User: The target is Cmr5, a bacterial protein associated with the type III-B CRISPR RAMP module. The binder is an 88-residue minibinder.

Target sequence: MKNIDLACAECGNKLAEIEGLEASLVNETLAVLLEQGLYSMFLFLESRGSIRKDPAKKMGQNIFSFLKDQISDIGTEDNALNSIRKNFQNDPAKLFWGKDITEKALVYARYHIRAKVKDKKNELESP

Starting binder sequence: SKFKRLLKELYSISDVDEFLKVAEKALKEKKTMLDLYYVIVALYEFAAKNPDKADEVYDFAEKQGLLYYFYAYAEFAEKNGYKVSAAR

Backbone model:
């Protein structure tokens, strides 16, 4: 059985590698997920404009790929919104589990982003 | 699989004692956290559909060490409008 905590951490690290992704977007995404659910989170990411559009789109793509890896019956849709409407609509366990592991991945992403900021700060302050 | 058959059976049982016996078997047969969450959902839906027996379901969840998950799902279900599945 795969260690789900490690898988969430790996997803978080991949998210933190996204160019231009800042902790603020991760925090907003996490807030939408927790208050409004998985479908709303993906819609939120799809609706970002201006400088956030690219990081938000890549974040959504990576999270959806992660969910496909962890949930065997997610369907074959390429689009997260379509997949959730079609395959999660009548499956509260998948929605709850998907929300839970996405939350963990986002928390890990926040830690990784903060660690990158710390490393950058240390490089600038080091001799 | 044996877990999936047990899970399906849970949705056809109306007697709380029989329901909880099958739920205990399903918990023993689970292999993943998602399997656990399927059992949590079944417990919640049974309690919601049968409020006069809800205390027995709560006691079962507590004895199995699942009370945190049960209440976490209850909160999730309320936010998303899941109380009782008419199709299940």
């Amino acid at each position: 059985m795969k260690n789900i905590d490690l898988a969430c951490a790996e997803c978080g690290n991949k998210l933190a590698e996204i160019e231009g992704l800042e902790a603020s977007l991760v925090n907003e995404t996490l807030a939408v997920l927790l208050e409004q659910g998985l479908y709303s989170m993906f819609l939120f990411l799809e609706s970002r404009g201006s400088i956030r559009k690219d990081p938000a789109k890549k974040m959504g793509q990576n999270i959806f790929s992660f969910l496909k890896d962890q949930i065997s019956d997610i369907g074959t849709e390429d689009n997260a919104l379509n997949s959730i409407r079609k395959n999660f609509q009548n499956d509260p366990a998948k929605l709850f589990w998907g929300k839970d592991i996405t939350e963990k991945a986002l928390v890990y992403a926040r830690y990784h982003i903060r660690a990158k900021v710390k490393d950058k700060k240390n490089e600038l302050e080091s001799p | 699989s044996k877990f999936k058959r047990l899970l399906k059976e849970l949705y056809s049982i109306s007697d709380v004692d029989e329901f909880l016996k099958v739920a205990e078997k399903a918990l023993k047969e689970k292999k993943t956290m998602l399997d656990l969450y399927y059992v949590i959902v079944a417990l919640y839906e049974f309690a919601a559909k049968n409020p006069d027996k809800a205390d027995e379901v709560y006691d079962f969840a507590e004895k199995q060490g699942l009370l945190y998950y049960f209440y976490a799902y209850a909160e999730f279900a309320e936010k998303n409008g899941y109380k009782v599945s008419a199709a299940r």

Where does the binder sit?

Expert: On a mostly helical patch running from target D91 to D100. Binder helix 3 sets M33, L34, Y37, Y38 and V41 against the surface around target A93 and W97, while binder Y73, F76 and Y82 together cover target P92, L95, F96 and K99. Every structure and binding outcome here is a computational prediction, not a measurement. Each variant is compared with the parent, meaning the best design so far.

User: Categorise K21S: affinity-enhancing, affinity-reducing or affinity-neutral.

Expert: Affinity-neutral, as predicted. Position 21 is on binder helix 2, where neither the long, charged lysine nor the small serine keeps in contact with the target. The parent is unchanged.

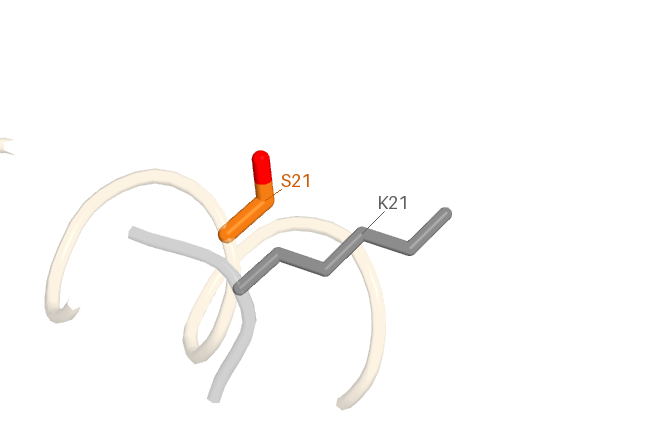
Binder edit K21S has the old side chain in gray and the new in orange; target residues, blue in these close-ups, are too distant to appear. Only one of the repeated predictions is pictured each time, with dashes for its possible hydrogen bonds; a bond that most other predictions lack is treated as absent in the text.

User: I'm worried L34F with A72K might wreck binding. Should I be?

Expert: Yes, binding is predicted to worsen greatly. In the parent, binder L34 nestles against target A93, K94 and W97, while A72 on helix 5 only grazes target F96. The variant cannot be placed reliably on the target. A rigid phenyl ring may fit the leucine's spot poorly, but this pair cannot separate the two edits, and it is dropped.

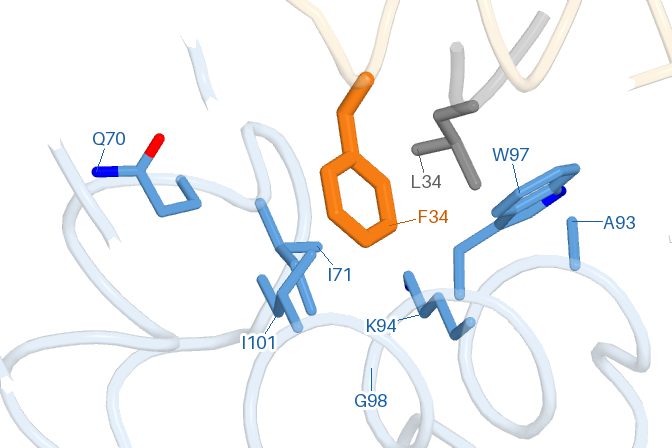
Binder edit L34F is shown with nearby target residues, including I71, A93, K94 and W97.

User: Would the L34F and L36S variant be a stronger or a weaker candidate for binding?

Expert: Much weaker, by prediction, so the parent stays. No dependable binding arrangement emerges. Binder L36, also on helix 3, has no lasting target contact, though a polar serine there could weaken the binder's own packing. That, the larger residue at 34, or both could be responsible.

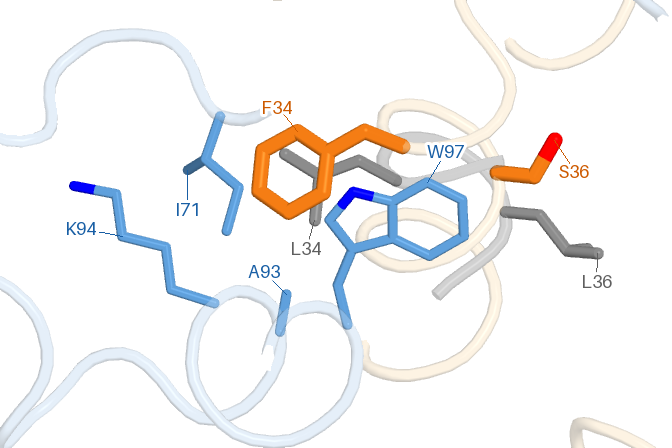
Binder edits L34F and L36S appear with target I71, A93, K94 and W97.

User: Compared with the parent, does V41A with A72K improve binding?

Expert: Yes, predicted binding improves, and this variant becomes the parent. Binder K72 lies against target F96 and forms a salt bridge with target D100, though it also nears the positive charge of target K104. Lysine suits such a spot because its hydrocarbon stem can cover a ring while its tip pairs with an acid.

On helix 3, A41 only brushes target A93, which valine rested against. Elsewhere, binder F76 gains contact with target P92, and binder Y37 loses its hydrogen bond to D100. The salt bridge is a plausible contributor, but neither edit is tested alone.

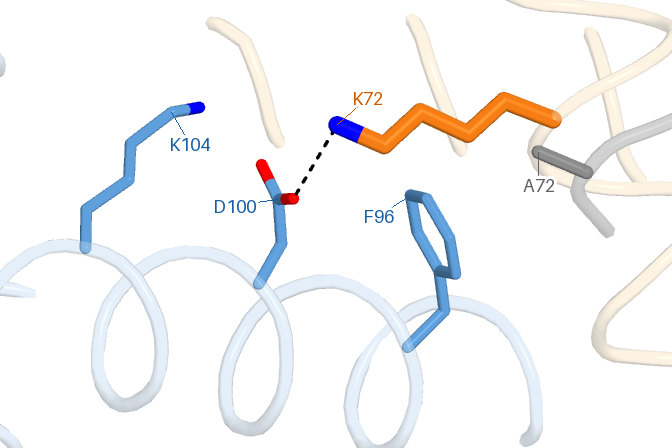
Binder edit A72K is shown beside target F96, D100 and K104.

User: How would you categorise Y37V: enhancing, reducing or neutral for affinity?

Expert: Affinity-enhancing in the prediction, and it is carried forward. On helix 3, valine keeps the tyrosine's contacts with target F96 and W97 and adds A93. Binder Y69 now meets F96 and hydrogen-bonds to target K104, and binder K72 is no longer close to that like charge. With its hydrogen bond already gone, the bulky tyrosine may have been preventing a closer fit that a compact hydrophobic residue allows.

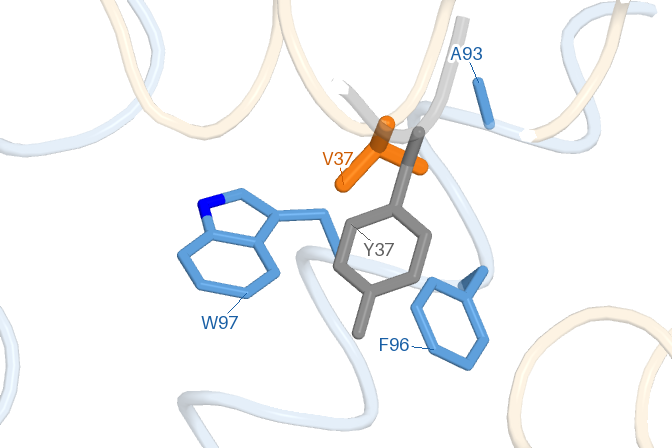
Binder edit Y37V appears with target A93, F96 and W97.

User: Should I worry that M33N might spoil binding?

Expert: No, it is expected to enhance binding, and it joins the parent. Methionine at this helix 3 position touches target M1 and W97, whereas the shorter, polar asparagine keeps only W97. Binder Y69 also gains a hydrogen bond to target D100, so the benefit may come from a small adjustment across the interface.

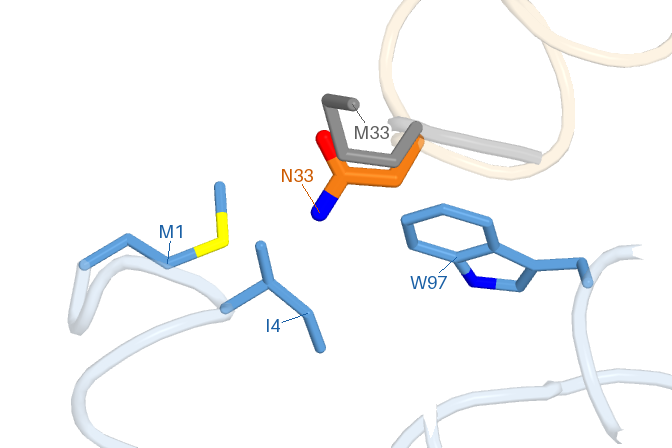
Binder edit M33N is shown with target M1, I4 and W97.

User: Would Y38Q with D55K make a stronger or a weaker candidate?

Expert: A far weaker one, as modelled, and it is set aside. Binder Y38 on helix 3 hydrogen-bonds to target D91 and leans on D91 and A93. D55 on helix 4 has no sustained target contact. The variant has no trustworthy placement, so losing the tyrosine and reversing the charge at 55 are both possible causes.

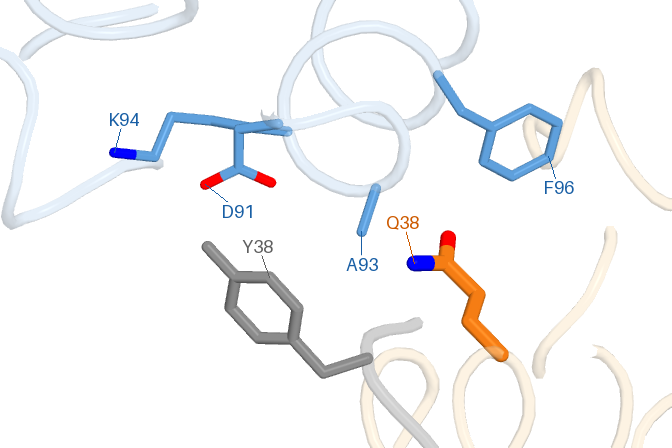
Binder edit Y38Q is shown near target D91, A93, K94 and F96, with the variant overlaid on the parent's pose.

User: Does the L34F and S85K version bind better than the parent?

Expert: No, predicted binding declines sharply, and neither edit is kept. In this parent, binder L34 rests against target K94 and W97, while S85 on helix 6 makes no regular contact. The variant's position on the target is uncertain. L34F is a recurring suspect, but it again has a companion that could contribute.

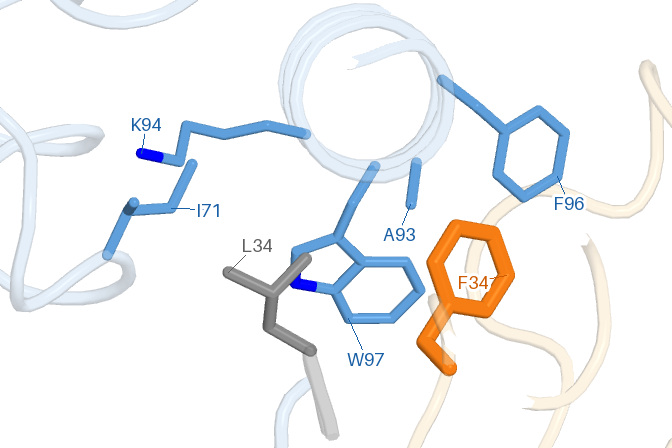
Binder edit L34F appears with target I71, A93, K94, F96 and W97, with the variant superimposed on the parent's pose.

User: Categorise Y38Q alone: does it enhance affinity, reduce it or leave it alone?

Expert: It reduces predicted affinity, so Y38 stays. Glutamine still touches target A93 but loses both the hydrogen bond and the packing with target D91. Although it can form hydrogen bonds, it seems to lack the reach and flat surface that tyrosine supplies. The loss is smaller than with D55K included, suggesting that the charge reversal adds harm in that pair.

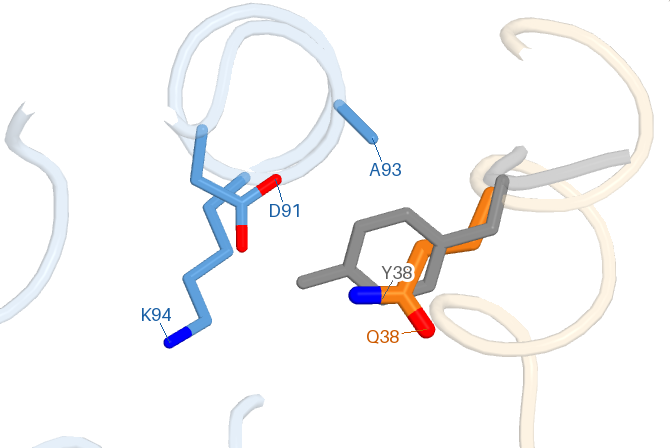
Binder edit Y38Q is shown beside target D91, A93 and K94.

User: I'm concerned L34F with D55K might damage binding. Should I be?

Expert: Yes, computed binding is far worse, and the parent stands. The edits replace the leucine lying against target K94 and W97 and reverse a charge on binder helix 4. No reliable complex is predicted, so there are no new contacts from which to judge each edit's share.

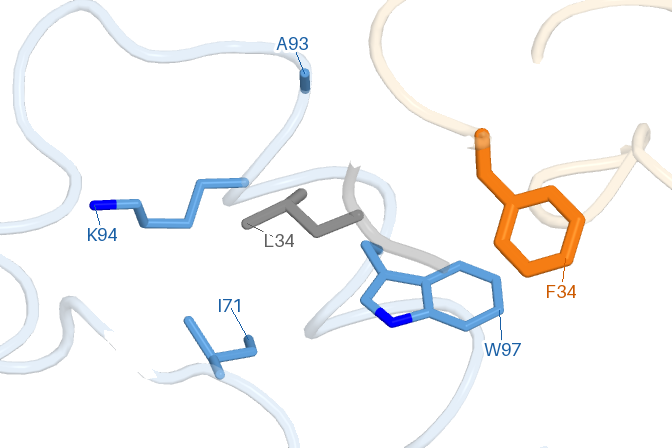
Binder edit L34F is drawn with target I71, A93, K94 and W97, with the variant placed in the parent's pose.

User: Is L34F by itself a stronger or a weaker candidate?

Expert: Weaker, the prediction says, so leucine is retained. Phenylalanine keeps target K94 and W97 and adds I71, S72 and A93, and binder K4 gains a salt bridge with target D73. However, binder N33 loses target W97, binder Y69 loses its hydrogen bond to target D100, and binder F76 loses target K99. Binder K72 also nears target K104 again.

The ring seems to gain local contacts by shifting the rest of the interface. Every pair containing L34F falls further behind its parent, so the companion edits probably matter too.

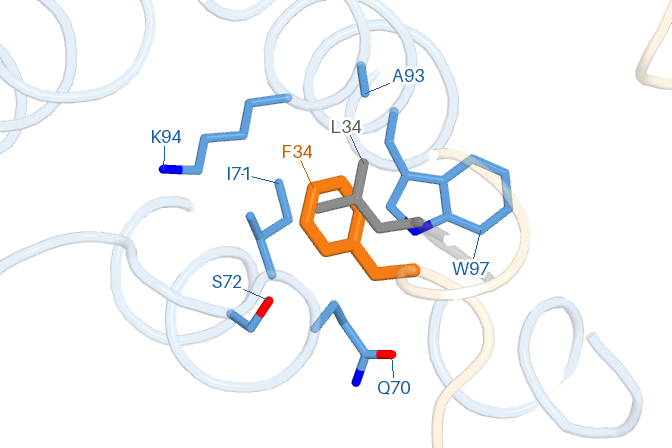
Binder edit L34F is shown among target Q70, I71, S72, A93, K94 and W97.

User: Against the parent, does S85K alone improve binding?

Expert: No, modelled binding declines steeply, and the edit is discarded. Serine at this helix 6 position has no stable target contact, yet the lysine variant cannot be positioned with confidence. The contacts do not explain this result.

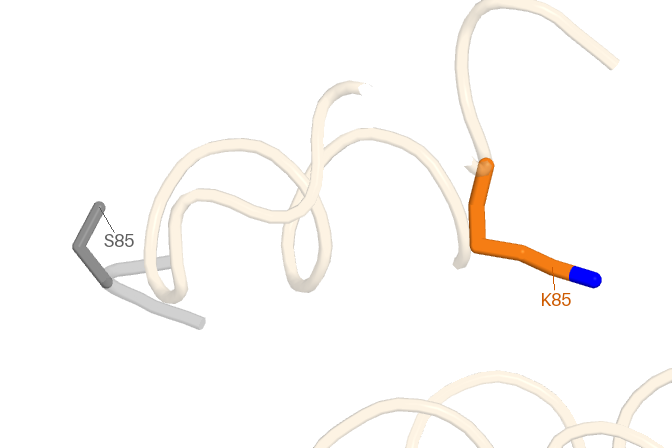
Binder edit S85K is shown with the variant overlaid on the parent's pose and no target residue near enough to draw.

User: Which category fits K79R: affinity-enhancing, affinity-reducing or affinity-neutral?

Expert: Strongly affinity-reducing, by prediction, so K79 remains. From binder helix 5, this lysine hydrogen-bonds to the backbone of the target's L34 and E35. Arginine preserves the charge, but the variant has no convincing placement. Its broad, flat end group may not fit where lysine's compact amino group does.

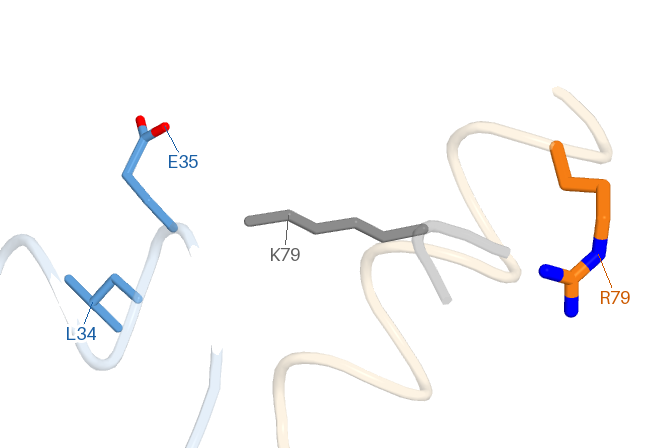
Binder edit K79R appears near target L34 and E35, with the variant superimposed on the parent's pose.

User: Is there reason to fear that F19L wrecks binding?

Expert: No, it is predicted to leave binding about the same. Both residues are hydrophobic, and neither engages the target consistently from this spot on binder helix 2. With no gain, the parent keeps F19.

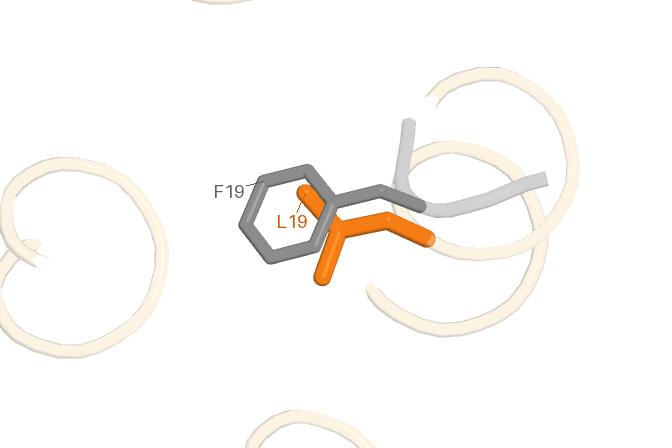
Binder edit F19L is shown with no target residue within drawing range.

User: Would K31L give a stronger or a weaker candidate?

Expert: Neither; its predicted binding is about equivalent. In this binder loop, lysine skims target M1, while leucine makes a backbone hydrogen bond to target K2. Such a bond needs no particular side chain and brings no evident advantage here, so the edit is not adopted.

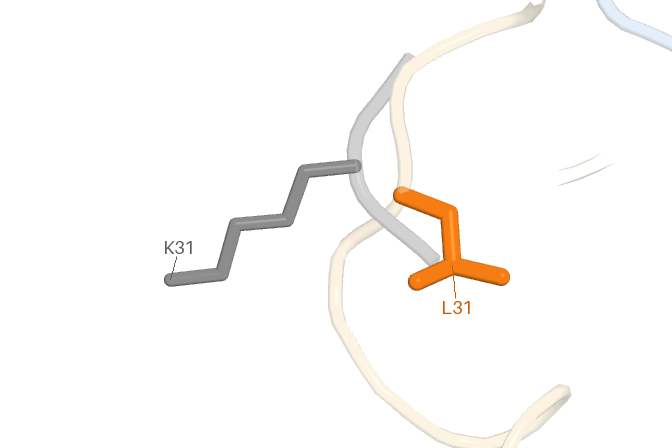
Binder edit K31L is shown without target residues, none being close enough to draw.

User: Relative to the parent, does the Y73K version bind better?

Expert: No, predicted binding falls a long way, and Y73 is kept. Its ring on binder helix 5 sits against target P92 and F96, and the lysine variant has no well-defined bound position. A flexible, charged chain is probably a poor substitute for an aromatic face against those nonpolar rings.

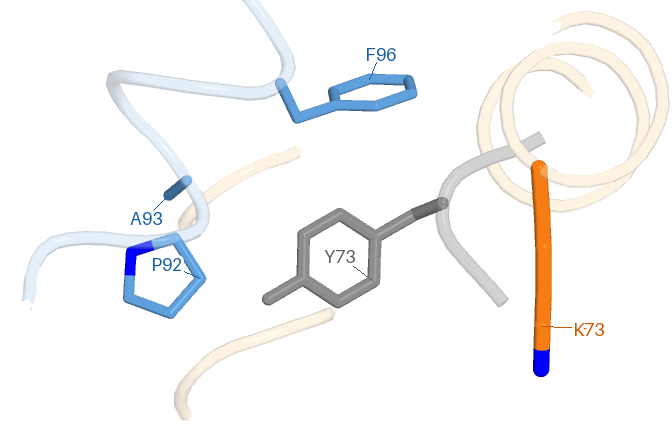
Binder edit Y73K is drawn near target P92, A93 and F96, with the variant placed in the parent's pose.

User: Which design is best overall?

Expert: The one carrying M33N, Y37V, V41A and A72K. It is predicted to bind far better than the starting design, and its interface is modelled with confidence.

Final binder sequence: SKFKRLLKELYSISDVDEFLKVAEKALKEKKTNLDLVYVIAALYEFAAKNPDKADEVYDFAEKQGLLYYFYKYAEFAEKNGYKVSAAR

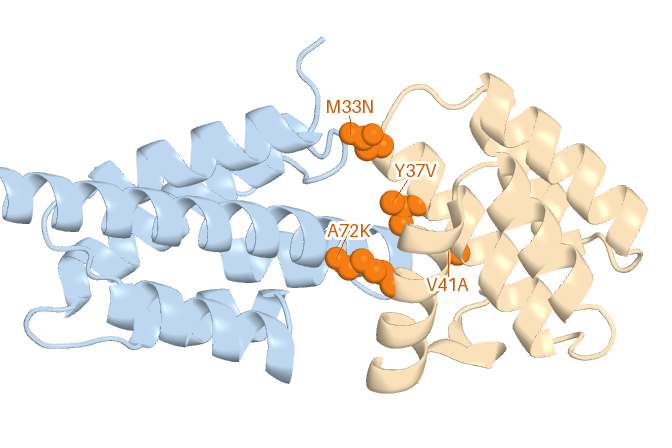
The whole final complex shows the target in pale blue and the binder in pale orange, with side chains that differ from the start as orange spheres.

User: What does this target want from a binder?

Expert: The predictions favor close hydrophobic cover over target P92, A93, F96 and W97, bordered by well-placed polar groups. On binder helix 3, that means leucine at 34, compact valine at 37 and tyrosine at 38 to reach target D91, with asparagine preferred over methionine at 33. Alanine at 41 is supported only together with lysine at 72.

On helix 5, the favored design has K72 pairing with target D100, Y73 against target P92 and F96, and K79 bonding to the target backbone. Binder Y69 hydrogen-bonds to target D100 and K104, and binder F76 and helix 6's Y82 add aromatic cover around target P92, though no edit tests those three.

The predictions argue against phenylalanine at 34, glutamine at 38, lysine at 73 and even the conservative arginine at 79. Away from the main interface, the edits at 19, 21 and 31 are tolerated, but S85K is strongly disfavored, and L36S and D55K, seen only in poorly faring pairs, are best treated with caution.